# Editing a minibinder against a MaoC-like domain

The site on this target, a MaoC-like domain-containing protein from Myxococcia, posed a mixed chemical problem. Its strands carried a cluster of arginines next to hydrophobic side chains and glycine-rich stretches of backbone, so a binder had to accommodate charge, nonpolar surface and main-chain hydrogen bonding within one area. All structures and effects described here were computed, and none was measured.

Target sequence: MPTPTAERAAATAAPEVTDPTQHAAVGALEPAFVEDALYLPEALLFDEILAVDVASQRVRVRMPTHADLPLTNLQRDVPPKHPRHVSGGLMVHLTGMVAFVHFYYVLGLRIGDGWSGFGVRIHGARYPRLTTIGPPLELECEATRVRRLGGKLVIRYAFRFYQNDELVYEGDQTAMWVQEQA

Starting binder sequence: DDDFDIDPDDMDEDDKEALLILLAFLKQRGDDEEFEKYLKIFRKLFPDEDGEDALEDFLNNDFFLYKW

A model of the two together, with the target as the first chain:
Amino acid sequence: MPTPTAERAAATAAPEVTDPTQHAAVGALEPAFVEDALYLPEALLFDEILAVDVASQRVRVRMPTHADLPLTNLQRDVPPKHPRHVSGGLMVHLTGMVAFVHFYYVLGLRIGDGWSGFGVRIHGARYPRLTTIGPPLELECEATRVRRLGGKLVIRYAFRFYQNDELVYEGDQTAMWVQEQA
Amino acid sequence: DDDFDIDPDDMDEDDKEALLILLAFLKQRGDDEEFEKYLKIFRKLFPDEDGEDALEDFLNNDFFLYKW
């Protein structure tokens, strides 16, 4: 038997868009989204939302690569041993930026309401391939487990970053969102 | 108030970790009332654990907090 909540939701809901590439957020970043971030707009580094999938808790964005990226702009370019690349350290920053996409568009929450995010634990991180400069990255974030505890959100995230459809970073991480207004 | 998503009849190690994360955060902030509240809940949910030892092991081996 369906629960009352599930049955009521089905009775009153408009048909849900099931194609994550047709979500209203898809495309260029909305000014309200950019302005809600705790970082300046330049720190997001991605410039386009490719997909928002509420049912699977996944978001995906496009990040251009160029020689002026943070830390890339400080590398000596010594191919083939040390070509310019997207820094491995920058990948951890990017997990926070793409998790904010999930926070804003999947959870529907706003930093402006007193929220902030913390990384808590990196259970694992892999760098299967060195990135190159030129082809964009696609950054995927999936919330694999969400728990609300005492007004806080503890979320386990899977991160998968791709360049030319090949995995360049994979992270399994726990984060916490905290609302400090009350 | 009592916003609490852990089902005591269907818990796993991720639920235990989430509660330890909450406890660690509350301890770091010095929020003693909330800390004691959730430590009591932890003890009820995981009666085979020494809650303070479990938290100390978690803090020493697994927990760190960085600002995203």

A script chose the edits to this 68-residue minibinder. Each trial was built on, and compared with, the best design up to that point, called the template. All edits were in the binder, and residues numbered above 68 belong to the target.

## Trial 1: R29->Y

R29, in the binder's first helix, formed a salt bridge with target E180. Replacing it with tyrosine was predicted to be neutral, and the template was kept. Y29 found no lasting partner on the target, which suggested that the ion pair had contributed little.

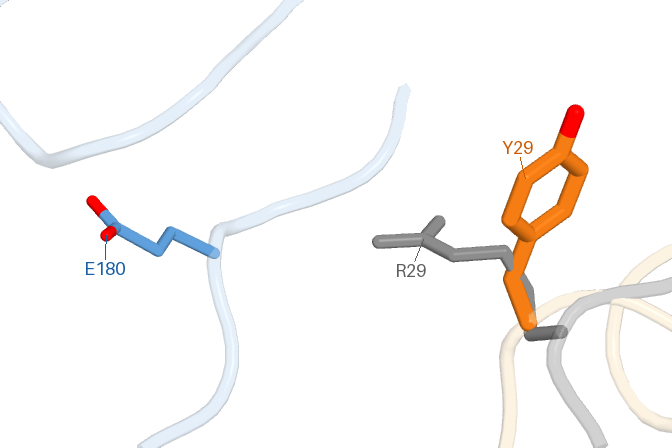
Binder edit R29->Y beside target E180, with the old side chain in gray, the new one in orange and the target in blue. Here and below, any dashes link polar atoms that lie close in one sampled model; the text goes by what most predictions agree on, which may be fewer bonds.

## Trial 2: I6->A

I6 lay in the binder's N-terminal loop, against target L149. Shortening it to alanine left the prediction essentially unchanged, and the edit was not retained. A6 lost the contact, but binder D2 now touched L149 and hydrogen-bonded to the target G150 backbone, while D3 lost its bonds to R148 and G150. The loop seemed able to trade one set of contacts for another.

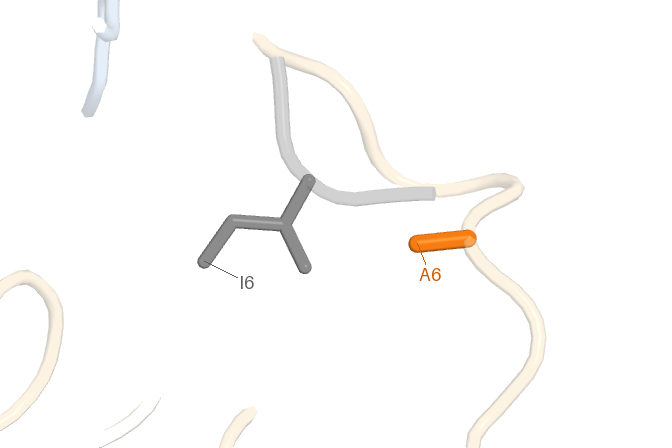
I6->A, with the old binder laid onto the new pose and no target residue near enough to draw.

## Trial 3: F64->K + Y66->W

In the binder's C-terminal loop, F64 only grazed target G119, V120 and R121. Y66 touched V92 and G119 and shared a backbone hydrogen bond with G119. The pair of edits came out level with the template, which stayed. K64 remained marginal, while W66 kept the backbone bond and lay along G119, V120, R121 and I122. The larger ring thus reached more residues without evident benefit.

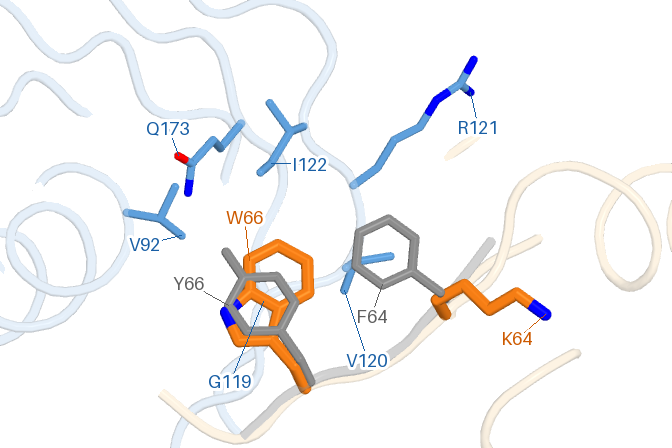
F64->K + Y66->W with target V92, G119, V120, R121, I122 and Q173.

## Trial 4: L65->I

L65, in the same loop, rested on target F118. Its isomer isoleucine was predicted neither to stabilize nor to destabilize the complex, and was not adopted. I65 still met F118, so either aliphatic shape apparently served. Binder D62 lost its salt bridge to target R121 at no visible cost.

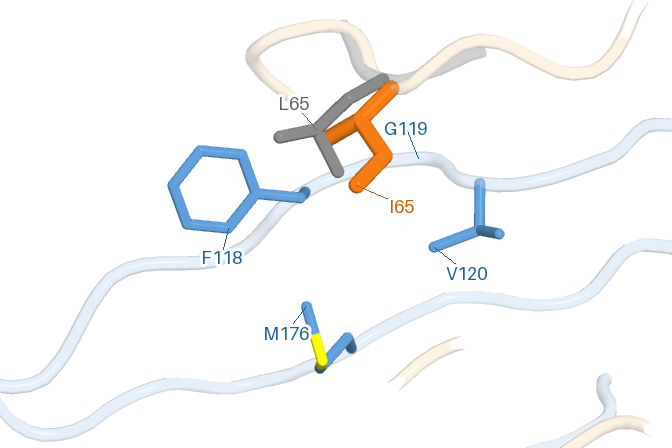
L65->I with target F118, G119, V120 and M176.

## Trial 5: L22->N + D62->L

L22, in the first helix, contacted target L149 and K152, and D62, in the third, paired with R121. This variant came out behind in the prediction and was discarded. N22 kept both neighbors and added a hydrogen bond to K152, while L62 touched R121 without the charge pairing. Placing a polar amide against L149 may have cost more than the new bond returned, although the two edits were not separated.

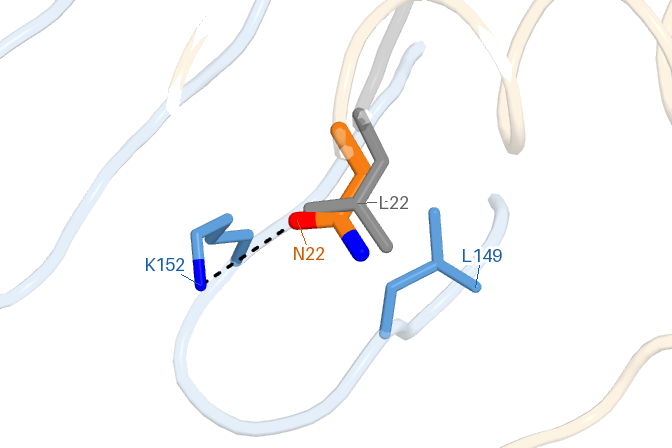
L22->N with target L149 and K152.

## Trial 6: E17->K

E17, in the first helix, made a salt bridge with target R121. The charge reversal was predicted to destabilize the complex, so the template stood. K17 made no persistent contact with the target. The edit both removed an ion pair and brought a positive charge toward an arginine-rich surface, which together probably accounted for the loss.

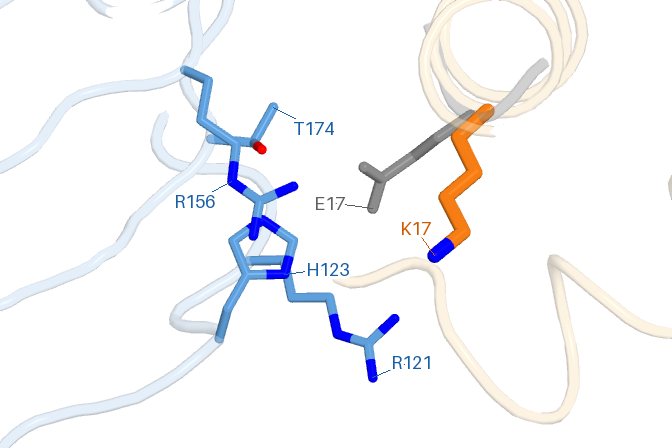
E17->K with target R121, H123, R156 and T174.

## Trial 7: D14->R + Y38->E + L65->I

D14, in the first helix, formed salt bridges with target R145 and R156. Binder Y38, in the second helix, brushed G150, and L65 lay against F118. The combination was predicted to be deleterious and was dropped. The binder could not be placed reliably, so no new contacts could be read. Because L65->I had been neutral alone, the likeliest cause was an arginine facing the target's arginines, though a contribution from Y38->E could not be excluded.

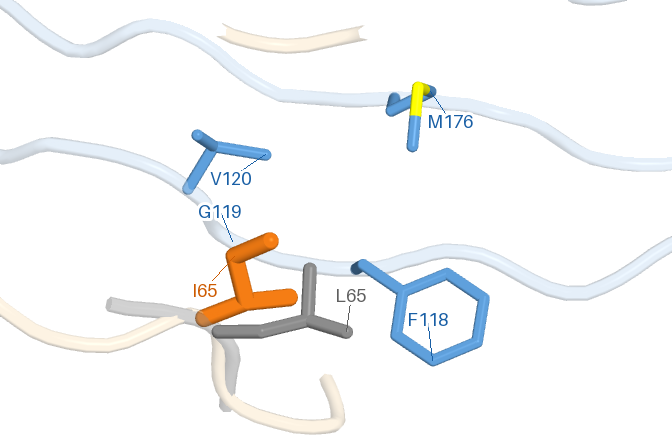
L65->I with target F118, G119, V120 and M176.

## Trial 8: F4->M

F4, in the N-terminal loop, leaned on target L149. Methionine made no appreciable difference to the prediction, and phenylalanine was kept. M4 held the same contact, suggesting that a flexible nonpolar chain could stand in for the ring.

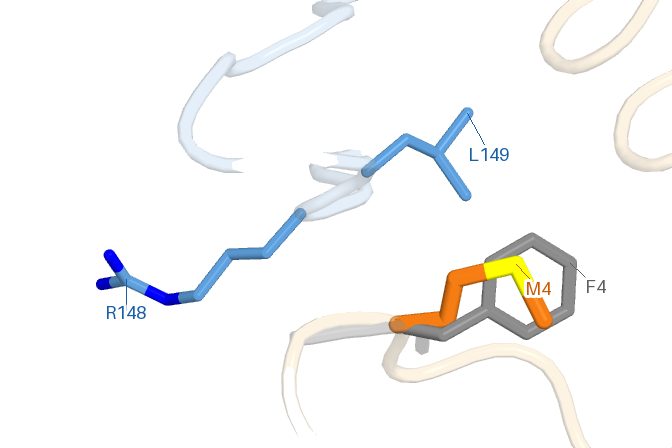
F4->M with target R148 and L149.

## Trial 9: F25->L + F64->I

F25, in the first helix, sat among target F118, K152, M176 and V178, whereas F64 was only loosely associated with G119 to R121. The two edits together were predicted to be neutral and were not carried forward. L25 lost F118 but kept the other neighbors, and I64 formed a backbone hydrogen bond with V120. The smaller residue at position 25 seemed to cover the patch adequately, unless the new bond masked a loss.

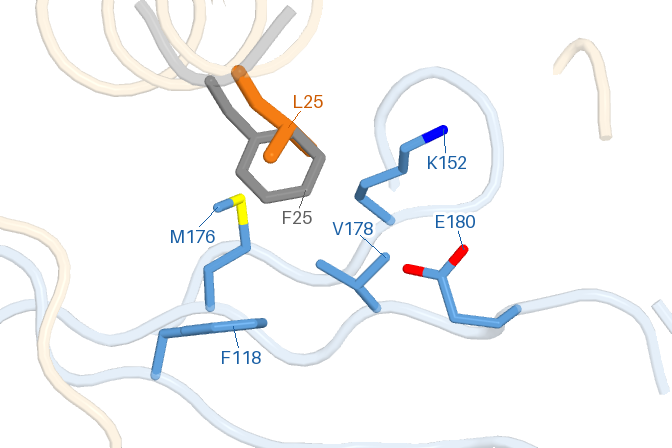
F25->L with target F118, K152, M176, V178 and E180.

## Trial 10: F25->Y

This edit added a hydroxyl to F25, the ring that contacted target F118, K152, M176 and V178. It was predicted to stabilize the complex, and the variant became the template. Y25 lost F118, retained the others and hydrogen-bonded to target E180. Some salt bridges also shifted elsewhere, but the same shifts had accompanied the neutral trial 9. The hydroxyl was therefore the more plausible source of the gain, reaching a carboxylate at the edge of a largely nonpolar patch.

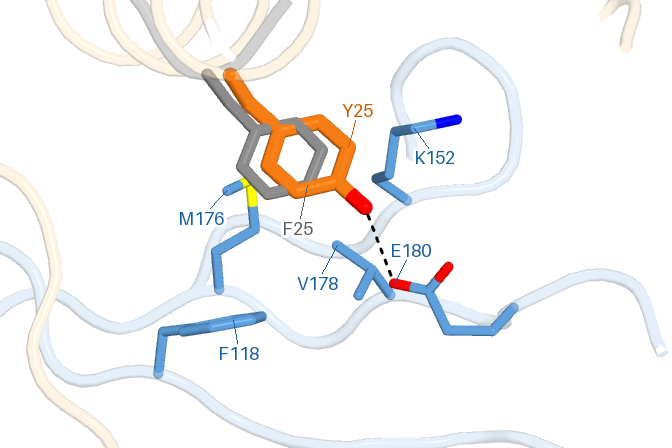
F25->Y with target F118, K152, M176, V178 and E180.

## Trial 11: F64->S + Y66->E

F64 made only glancing contact with target G119 and V120, while Y66 touched V92 and was bonded through its backbone to G119. Exchanging both rings for polar residues came out ahead in the prediction, and both edits entered the template. S64 hydrogen-bonded to the V120 backbone, including through its own main chain, and E66 kept the G119 bond but lost V92. This segment appeared to depend on backbone pairing more than on aromatic bulk, and the extra negative charge may have suited the basic site. Neither edit could be credited alone.

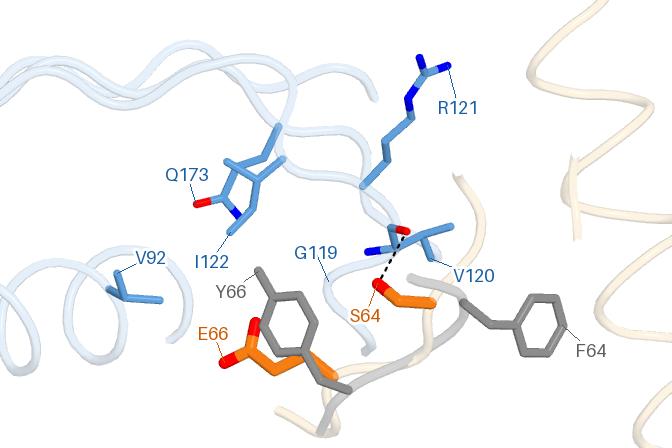
F64->S + Y66->E with target V92, G119, V120, R121, I122 and Q173.

## Trial 12: D3->S + D14->E + R29->E

D3, in the N-terminal loop, touched target R148 and hydrogen-bonded to the backbone of G150 and G151. D14 paired with R145 and R156, and R29 with E180. The three edits were jointly predicted to be beneficial, and all were carried forward.

S3 preserved the contacts of D3 and bonded further to the G150 backbone. The longer E14 reached R147 as well as R145 and R156. E29, however, ended up near the like-charged E180, and binder S64 lost its main-chain bond to V120. Better engagement of the glycine loop or the arginines may have outweighed these changes, but the individual contributions were unresolved.

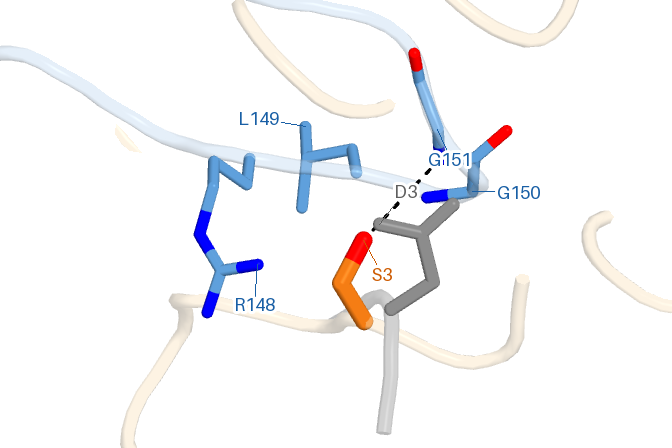
D3->S with target R148, L149, G150 and G151.

## Trial 13: E14->Q + I21->T + L59->I

E14 paired with target R145, R147 and R156. I21, also in the first helix, contacted V120 and M176, and L59, in the third, had no regular target partner. The prediction placed this variant about even with the template, which was retained. Q14 touched R145 without salt bridges, T21 added V154 to the neighbors of I21, and I59 stayed out of contact. Binder E17 also lost its bridge to R121, while D1 gained one to R148. The contacts did not readily explain why so much lost charge pairing was tolerated.

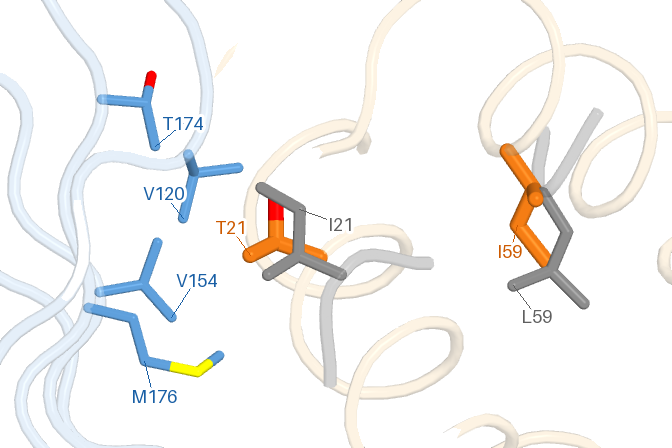
I21->T + L59->I with target V120, V154, T174 and M176.

## Trial 14: A18->N + W68->I

A18, in the first helix, faced target R147 and V154. The C-terminal W68 was surrounded by G96, A99, G117, F118, G119, Y157, A175 and W177, with a backbone hydrogen bond to G117. The variant fell far behind in the prediction and was set aside. N18 kept only V154. I68 held the backbone bond and touched G96, G117 and F118, but lost the rest of the pocket. Isoleucine was probably too small to replace the indole, though this trial alone could not divide the loss between the edits.

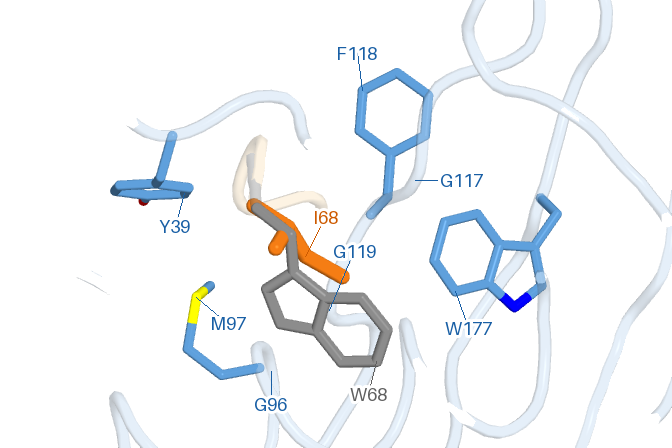
W68->I with target Y39, G96, M97, G117, F118, G119 and W177.

## Trial 15: A18->N

Here A18, next to target R147 and V154, was changed by itself. The edit was predicted to be deleterious, though less so than the preceding pair, and alanine was kept. N18 again touched only V154, and the binder's N-terminus lost contacts with R148 and G150. A larger, polar side chain probably fitted poorly where the helix approached the strands. The milder loss also implicated W68->I in the severity of trial 14.

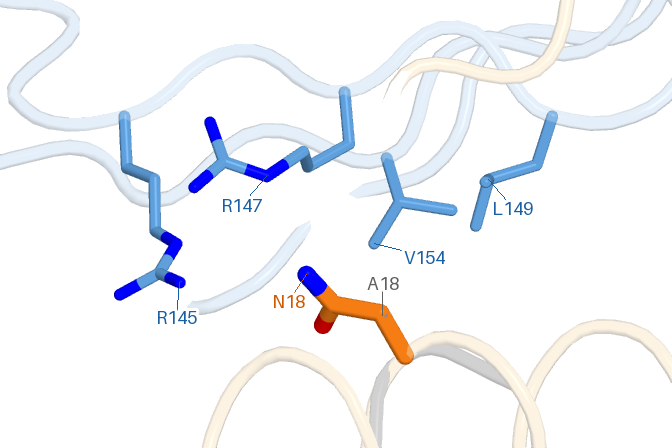
A18->N with target R145, R147, L149 and V154.

## Trial 16: E33->K

E33, in the second helix, had no consistent contact with the target. Reversing its charge was predicted to be neutral, leaving the template unchanged. K33 was equally uninvolved. Set against E17->K, this suggested that the cost of a positive charge depended on its proximity to the target's arginines.

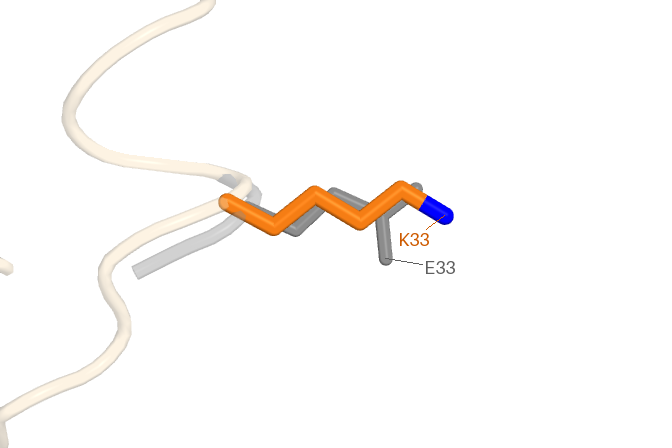
E33->K, with no target residue near enough to draw.

## Trial 17: F4->L + E34->R + W68->I

F4 touched target L149, E34 in the second helix lay clear of the target, and W68 occupied the pocket that included A99, Y157, A175 and W177. These edits were predicted to destabilize the complex severely, and none was kept. L4 maintained the L149 contact, and R34 came near the like-charged K152. I68 retained the G117 bond and gained a backbone bond to target Y39, but no longer reached A99, G119, Y157 or A175. Both large losses shared W68->I, pointing to the underfilled pocket, although repulsion at R34 may have added to this one.

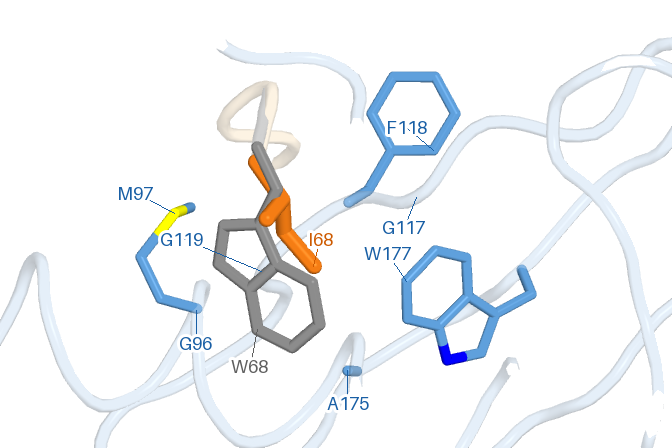
W68->I with target G96, M97, G117, F118, G119, A175 and W177.

## Trial 18: D62->I

In the template, D62 of the third helix only skimmed target R121. Isoleucine came out neither ahead nor behind in the prediction and was not adopted. I62 rested against R121, and binder S64 regained its main-chain bond to V120. This tolerance of a nonpolar residue, albeit on a later template, made L22->N the likelier cause of the loss in trial 5.

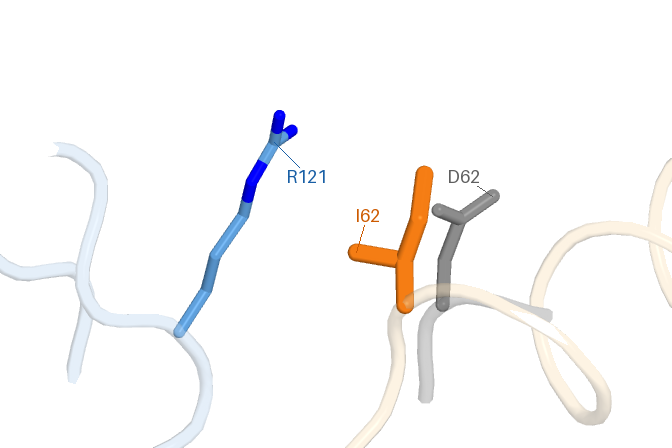
D62->I with target R121.

## The final design

The best design was the product of trial 12, carrying D3->S + D14->E + F25->Y + R29->E + F64->S + Y66->E. It came out far ahead of the starting binder in the prediction, with a confidently modelled interface. The hydrogen bond from Y25 to target E180 was no longer seen in this model, so its lasting role was uncertain.

Final binder sequence: DDSFDIDPDDMDEEDKEALLILLAYLKQEGDDEEFEKYLKIFRKLFPDEDGEDALEDFLNNDFSLEKW

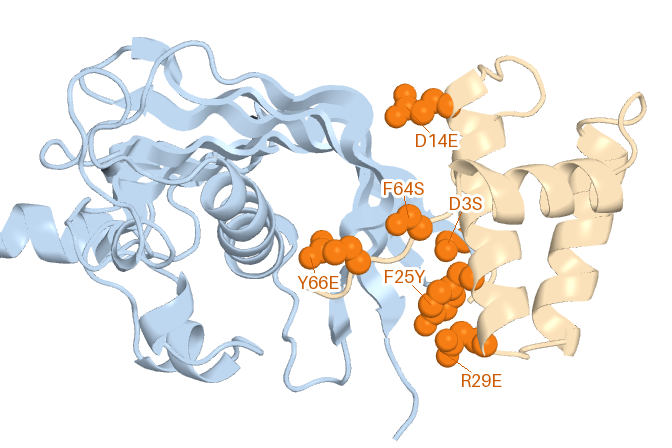
The final complex, with the target in pale blue, the binder in pale orange and the side chains that differ from the start as orange spheres.

## What the predictions favored

The predictions most strongly favored keeping tryptophan at binder position 68, in the pocket formed by target G96, A99, Y157, A175, W177 and the G117 to G119 strand, although it was never edited alone. Along the first helix they favored a small residue at 18, probably a nonpolar one at 22, and tyrosine at 25, over target M176 and V178 and near E180.

Acidic residues at binder positions 12, 14, 15 and 17 complemented target R121, R145, R147 and R156, though not every salt bridge was needed. Both terminal loops made backbone hydrogen bonds, one with target R148 and G150 and the other with G117 and G119. Binder positions 4 and 65 accepted alternative hydrophobic residues, while the polar pair S64 and E66 was preferred to the original rings.

The changes to avoid, by these predictions, were a smaller side chain at binder position 68, asparagine at 18 and probably at 22, and positive charge at 17 and probably at 14, where the binder faced the target's arginines.